Substitutions in a nanobody against an archaeal nuclease-domain protein

The target was a Phage-Barnase-EndoU-ColicinE5/D-RelE like nuclease 2 domain-containing protein from Archaea.

Target sequence: MSFIFEIEDKSGRKIHLDKKQWEHIAKEHPEVNKLEYIEETLKNPLKITTYEYDDTIKYYYKYFKERKTTKYLMIIVKYLNGKGFIITAYFVRYIR

Starting nanobody: EVQLVESGGGVVQPGGSLRLSCAASGFTSSDYVMYWYRQAAGIERELIASIFHLGADDYVDSVKGRFTISRDNSENTMYLQMNSLRAEDTGLYYCARLDFYLDEEIGNDPKDALYWGQGTLVTVSS

A model of the two together, with the target as the first chain:
């Protein structure tokens, strides 16, 4: 289990990004080109929402004013046994 | 083509056991969050177990200690071992994959993030 990082969100929950998921994000969502974007969003999100079909999935959003159309970074986190795991991250136009 | 096919359902007496299978094709199931849901008649689907590739699993309280989720990566198959079955466990059991596609103009609707199998029926009765 190799982690790129472990960070606490604003509520003190530990969230992990592993190498495999970072490689997925970097390949499929190259606009998420800095780990700092992910860290900032988890630490100080504009909004956190919950997936209707699994209340252990959280969406973390942060606004990036420099972007043209997709201004929100959305990070999808799955909580398993109290620990968070980043599934993916990409920029979106709207908070859902 | 992504497919999820559940099997292993049947009729069993209370206190019995069943093992359900979810055979995945068109993707590597260990790369995704995978779920078991169940649906009793007249009720919405209930999440009962989840698993991710980093070796973590989780269960709802009503099945903890009785049900075990596992996977065989060489067969691309997820399992649900169900022990000490009760009448309230009767229902249609679905596996599901957490599925996100990005349309950069709109983004994916979070409600459509699950890709579902067809279900396998479990009946617990004497």
């Amino acid at each position: 289990m190799s982690f790129i990082f472990e960070i606490e969100d604003k509520s003190g929950r530990k969230i992990h990004l592993d190498k495999k998921q970072w490689e997925h994000i970097a390949k499929e969502h190259p606009e998420v080109n800095k780990l700092e974007y992910i860290e900032e969003t988890l630490k100080n999100p504009l909004k956190i929402t919950t997936y209707e079909y699994d209340d252990t999935i959280k969406y973390y959003y942060k606004y990036f004013k420099e972007r043209k159309t997709t201004k929100y970074l959305m990070i999808i986190v799955k909580y398993l046994n109290g620990k968070g795991f980043i599934i993916t991250a990409y920029f979106v136009r709207y908070i859902r | 083509e992504v497919q999820l096919v559940e099997s292993g359902g049947g009729v069993v007496q209370p206190g019995g056991s069943l093992r359900l299978s979810c055979a995945a094709s068109g993707f590597t199931s260990s790369d995704y969050v995978m779920y078991w849901y169940r649906q009793a008649a007249g009720i919405e689907r209930e999440l009962i177990a989840s698993i991710f590739h980093l070796g973590a699993d989780d269960y709802v309280d009503s099945v903890k200690g009785r049900f075990t989720i596992s996977r065989d990566n060489s067969e691309n198959t997820m399992y649900l071992q169900m022990n000490s079955l009760r009448a309230e466990d009767t229902g249609l059991y679905y596996c599901a994959r957490l599925d996100f596609y990005l349309d950069e103009e709109i983004g994916n609707d979070p409600k459509d993030a699950l890709y579902w199998g067809q279900g396998t029926l479990v009946t617990v009765s004497s």

All structures and binding effects described here were predicted by computation, and none was measured.

1. Y101→T + G107→R changed two CDR3 residues of the binder that only grazed target Y90 and R96, respectively. With this pair, the binder's predicted hold on the target loosened, and the starting design remained the parent sequence. The mutant could not be placed reliably. An arginine near target R96 might have been repelled, but the two substitutions were not separated.

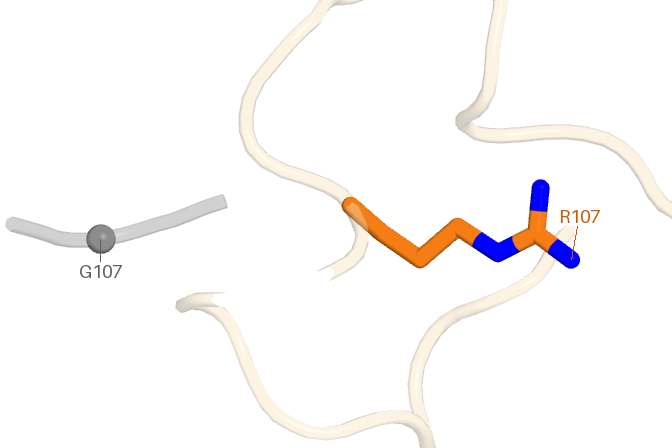
G107→R overlaid on the parent's pose, with the old side chain in gray and the new in orange; target residues, blue in close-ups, are too distant to appear here. Throughout, dashed lines are the polar contacts of just the one model drawn; the discussion ignores those that don't recur across predictions.

2. D112→E lengthened a CDR3 side chain that had no consistent contact with the target. Computationally, this mutant bound more favorably than the parent sequence and replaced it. E112 lay against target Y51, hydrogen-bonded to target Y59 and formed a salt bridge with target R96, so the extra methylene probably brought the carboxylate within reach of these partners. The binder also shifted, moving its L98 from target I57 to Y51 and bringing its F100 against target I57.

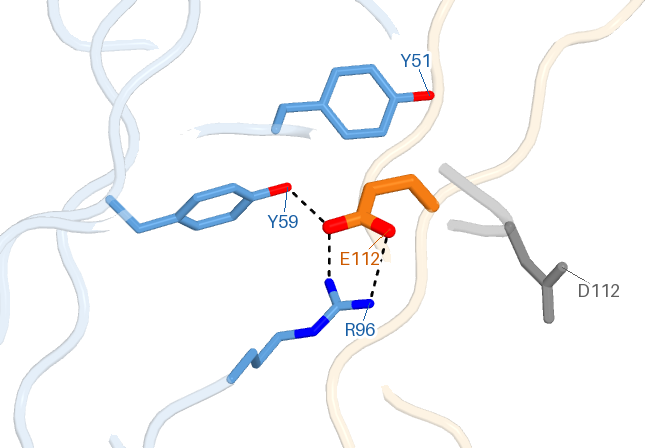
D112→E with target Y51, Y59 and R96.

3. D31→E + V33→W + F100→T + E112→L altered both CDR1 and CDR3. Binder D31 had formed a salt bridge with target K20, V33 had touched target K78 and I87, F100 had covered target I57, Y59, I76 and I87, and E112 had made the contacts just described. The mutant was expected to bind far more weakly than the parent sequence and was dropped. No dependable pose emerged. Losing the aromatic ring, losing the charge at 112 and crowding position 33 were all plausible causes.

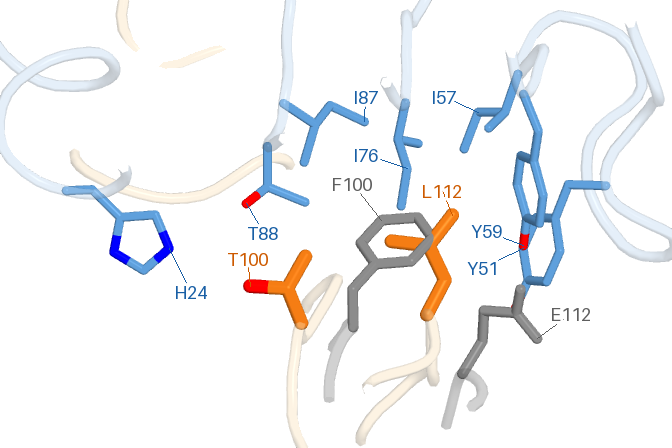
E112→L and F100→T with target H24, Y51, I57, Y59, I76, I87 and T88.

4. D58→L replaced a CDR2 aspartate that lightly brushed target T56, Y79, L80 and N81. With leucine there, the modelled hold loosened greatly, and the parent sequence was kept. The mutant's pose was uncertain, and such faint original contacts did not explain so large a loss. The site may favor a small polar group over a hydrophobic one.

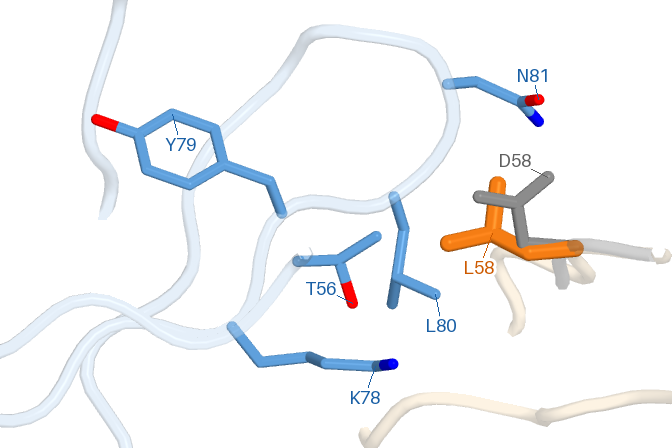
D58→L overlaid on the parent's pose, with target T56, K78, Y79, L80 and N81.

5. S30→P + V33→L + Y35→L + I106→A mainly changed CDR1. Binder S30 and I106 had skimmed target K20 and R93, respectively, V33 had rested on target K78 and I87, and Y35 had lain against target D54 and hydrogen-bonded to it. In the computation, this mutant bound more favorably than the parent sequence, and all four substitutions were carried forward. P30 touched target E28 and made a backbone hydrogen bond to target H24. L33 and A106 kept their predecessors' partners, while L35 had no lasting contact. The pose shifted, and binder D31 exchanged its salt bridge with target K20 for hydrogen bonds to target H24, H29 and T88. That polar network may have supplied the gain, though no single substitution could be credited.

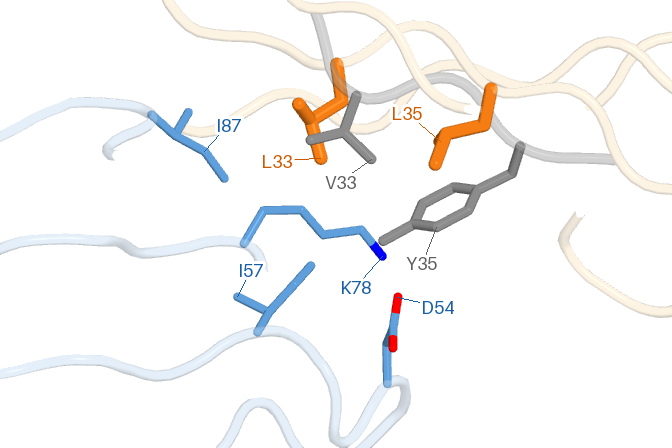
V33→L and Y35→L with target D54, I57, K78 and I87.

6. F52→Y + E112→R added a hydroxyl to the CDR2 ring lying on target F85 and I87, and reversed the charge facing target Y51, Y59 and R96. Predicted binding was far weaker than for the parent sequence, which stayed. Y52 retained target F85 but lost I87. R112 still reached both target tyrosines but lacked the salt bridge, and target R96 paired with binder D109 instead. A hydroxyl on a hydrophobic strand surface and a positive charge near an arginine could each have been costly.

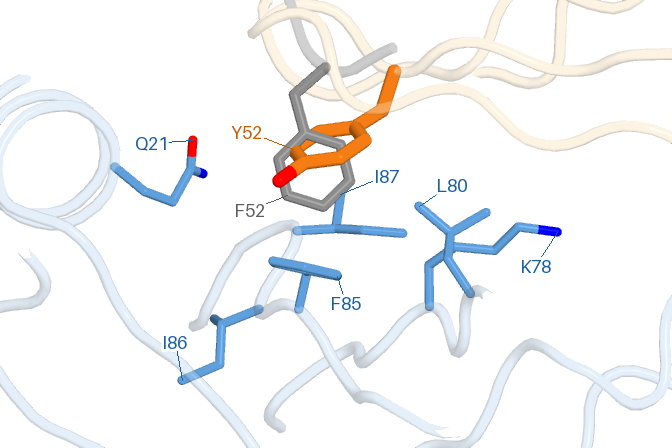
F52→Y with target Q21, K78, L80, F85, I86 and I87.

7. D31→S + L33→V + D58→T + L102→V involved all three binder loops. D31 had hydrogen-bonded to target H24, H29 and T88, L33 had touched target K78 and I87, and D58 and L102 had leaned on target L80 and Y90, respectively. With these substitutions, the predicted hold loosened sharply, and none was kept. The model gave no trustworthy placement. Removing two carboxylates and shortening two leucines probably cost both hydrogen bonding and packing.

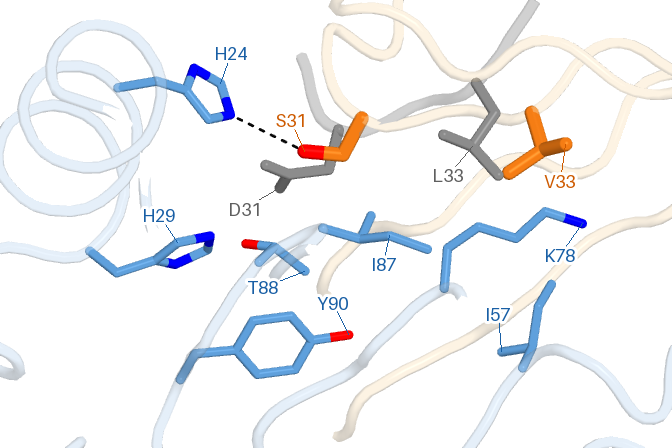
D31→S and L33→V with target H24, H29, I57, K78, I87, T88 and Y90.

8. E112→V changed only the binder glutamate that engaged target Y51, Y59 and R96. Computationally, the mutant bound less favorably than the parent sequence, so E112 stayed. Valine still touched target Y51 but could make neither the hydrogen bond nor the salt bridge. Together with mutant 2, this suggested that the position needed both an acidic group and enough length to deliver it.

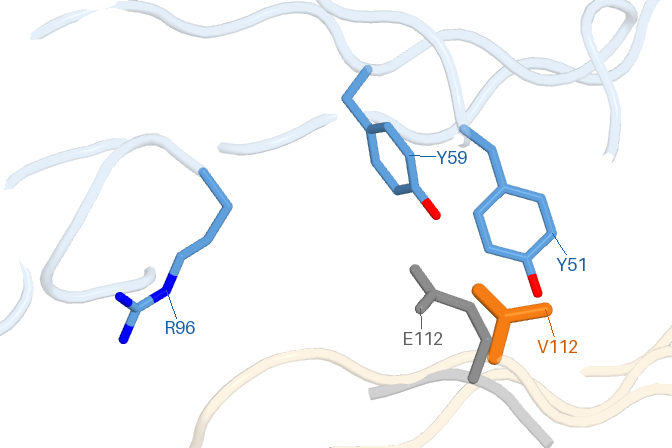
E112→V with target Y51, Y59 and R96.

9. D58→T + F100→L replaced the binder aspartate beside target L80 and the ring covering target I57, I76 and I87. The mutant was expected to show much weaker binding than the parent sequence and was set aside. T58 touched target L80 and F85, while L100 kept target I76 and I87 but no longer reached I57. Binder L33 also lost target I87. Leucine may have covered the isoleucine patch less fully, although the threonine could have contributed too, given the sensitivity of position 58 in mutant 4.

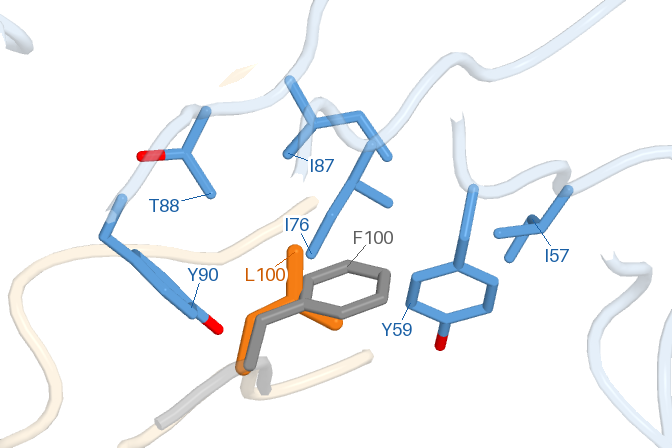
F100→L with target I57, Y59, I76, I87, T88 and Y90.

10. Y101→W + L102→M changed adjacent CDR3 residues at target Y90, which Y101 had grazed and L102 had pressed against. With both in place, the computed hold loosened, and the parent sequence was retained. W101 made a backbone hydrogen bond to target Y90, and M102 preserved the packing. Farther along the loop, however, hydrogen bonds were lost between the binder's G107 backbone and target R93, and between binder D109 and target Y94. A change in how CDR3 sat may have outweighed the local gain.

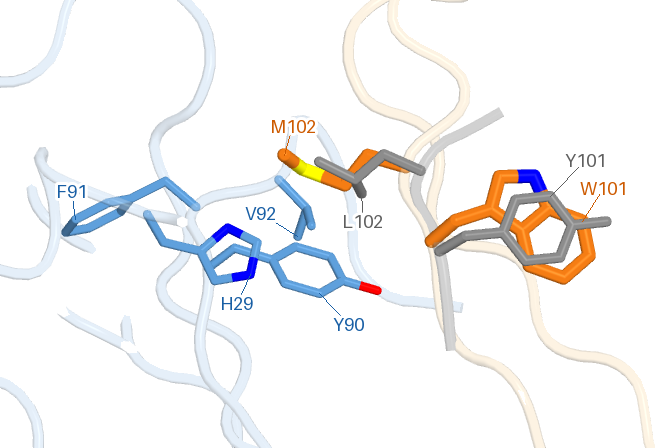
L102→M and Y101→W with target H29, Y90, F91 and V92.

11. D31→T removed the CDR1 carboxylate that hydrogen-bonded to target H24, H29 and T88. This mutant was predicted to bind more weakly than the parent sequence and was not kept. T31 still bonded to target H24 and touched T88, but the hydrogen bonds to H29 and T88 were gone. A single hydroxyl probably could not serve as many partners as aspartate's two oxygens.

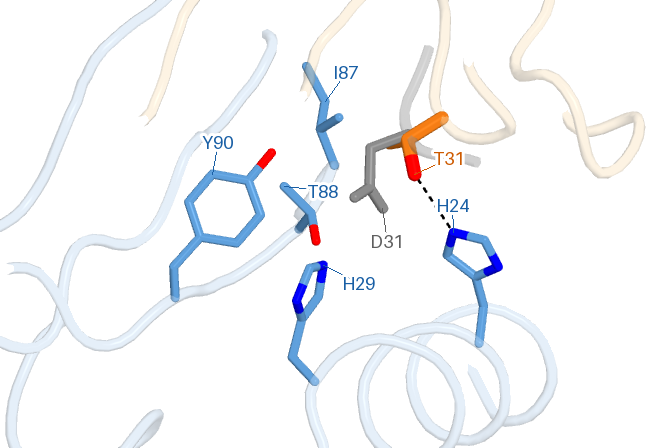
D31→T with target H24, H29, I87, T88 and Y90.

12. P30→N + D31→S + Y59→W + L98→K changed residues across the binder. P30 had contacted target H24 and E28, D31 had held its polar network, the backbone of binder Y59 had bonded to target N81, and L98 had rested on target Y51. In the model, the mutant bound far less favorably than the parent sequence and was discarded. The pose moved, and none of the new residues kept a stable contact. Losing the aspartate or putting a charge at a packing position may have unseated the binder.

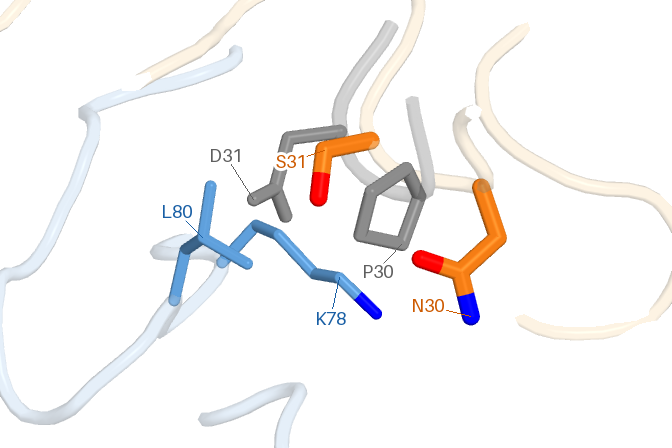
D31→S and P30→N, with the parent overlaid on the mutant's pose and target K78 and L80 drawn.

13. Y59→D + F100→H replaced the binder tyrosine whose backbone bonded to target N81 and the phenylalanine on target I57, I76 and I87. With this pair, the predicted hold became much looser, leaving the parent sequence in place. D59 made no consistent contact, and H100 kept target I76 and I87 but lost I57, as leucine had. A smaller, more polar ring probably suited the isoleucines poorly, but its effect could not be separated from that of D59.

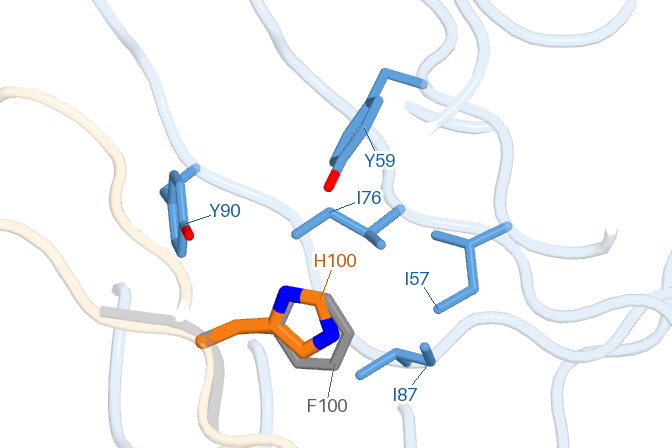
F100→H with target I57, Y59, I76, I87 and Y90.

14. Y101→L removed a CDR3 ring that only skimmed target Y90. Computationally, the mutant bound less favorably than the parent sequence, so tyrosine stayed. L101 skimmed the same residue, leaving no local explanation. As in mutant 10, binder G107 and D109 lost their hydrogen bonds to target R93 and Y94. Y101 may have helped shape the loop, although those bonds also disappeared after unrelated substitutions.

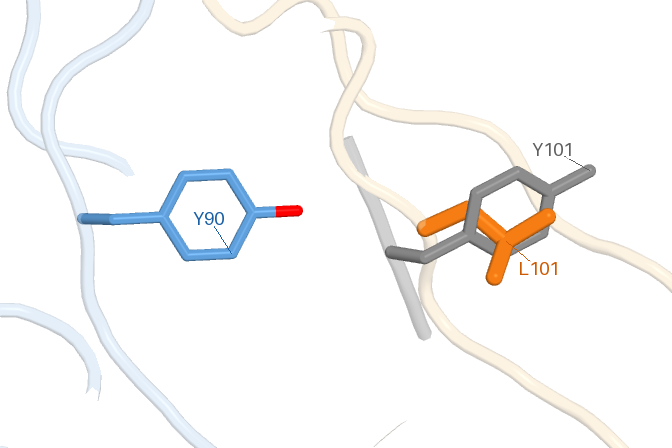
Y101→L with target Y90.

15. P30→S + Y32→F restored the original serine where binder P30 had contacted target H24 and E28, and removed the hydroxyl from a CDR1 tyrosine with no regular target partner. The mutant was expected to bind more strongly than the parent sequence and took its place. S30 only brushed target H24 and E28, and F32 only brushed target I87. In CDR2, A56 gained contact with target F85 and D58 hydrogen-bonded to the backbone of target N81, while binder H53 and L54 let go of target H24 and K20. The benefit may therefore have been indirect, through the seating of CDR2, and could not be assigned to either substitution.

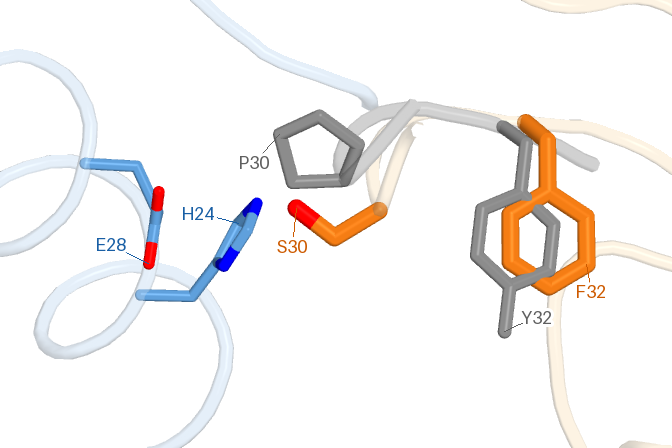
P30→S and Y32→F with target H24 and E28.

16. A56→E replaced the small CDR2 residue resting on target F85. With glutamate there, the modelled hold loosened, and alanine was retained. E56 still touched target F85 but sat close to target D18. Binder F52 also lost target Q21, and binder D58 lost its contacts with target N81. Repulsion between the neighboring carboxylates probably disturbed the loop.

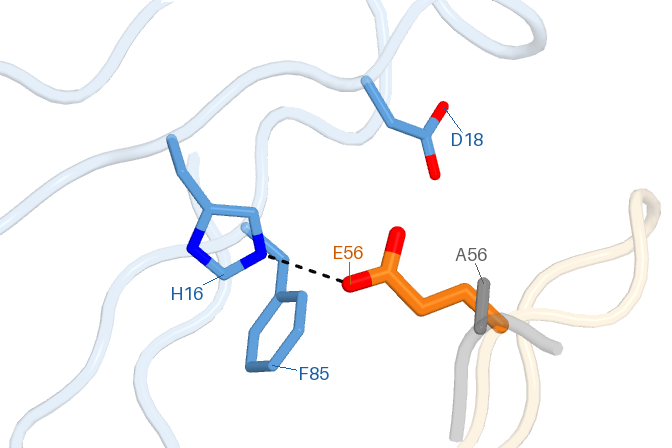
A56→E, with the parent overlaid on the mutant's pose and target H16, D18 and F85 drawn.

The best design overall was mutant 15, which differed from the start by Y32→F + V33→L + Y35→L + I106→A + D112→E. It was predicted to bind far better than the starting nanobody, and its interface was modelled with confidence.

Final sequence: EVQLVESGGGVVQPGGSLRLSCAASGFTSSDFLMLWYRQAAGIERELIASIFHLGADDYVDSVKGRFTISRDNSENTMYLQMNSLRAEDTGLYYCARLDFYLDEEAGNDPKEALYWGQGTLVTVSS

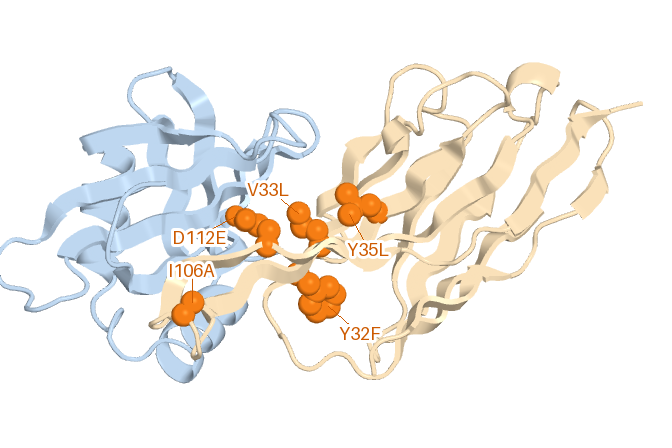
The final complex, with the target in pale blue, the binder in pale orange and the side chains that differ from the start as orange spheres.

Against this target, the predictions favored hydrophobic packing on the strands, flanked by well-placed acidic side chains. Binder L33, F52 and F100 converged on target I87, with F52 extending to target F85 and I86, and F100 to target I57 and I76. Binder L98 and L102 covered target Y51 and Y90. Every mutant that replaced F52 or F100 fared much worse, though each also carried other substitutions.

The clearest preferences came from single substitutions. They favored glutamate at binder position 112 to reach target Y59 and R96, aspartate at 31 for target H24, H29 and T88, aspartate at 58 beside target N81, and tyrosine at 101 despite its faint contact. CDR3 also held the target's R93, Y94 and R96 through the A106 backbone, D109 and P110. The predictions argued against shortening or neutralizing the acid at 112, putting threonine at 31 or leucine at 58, and placing a negative charge at 56, close to target D18.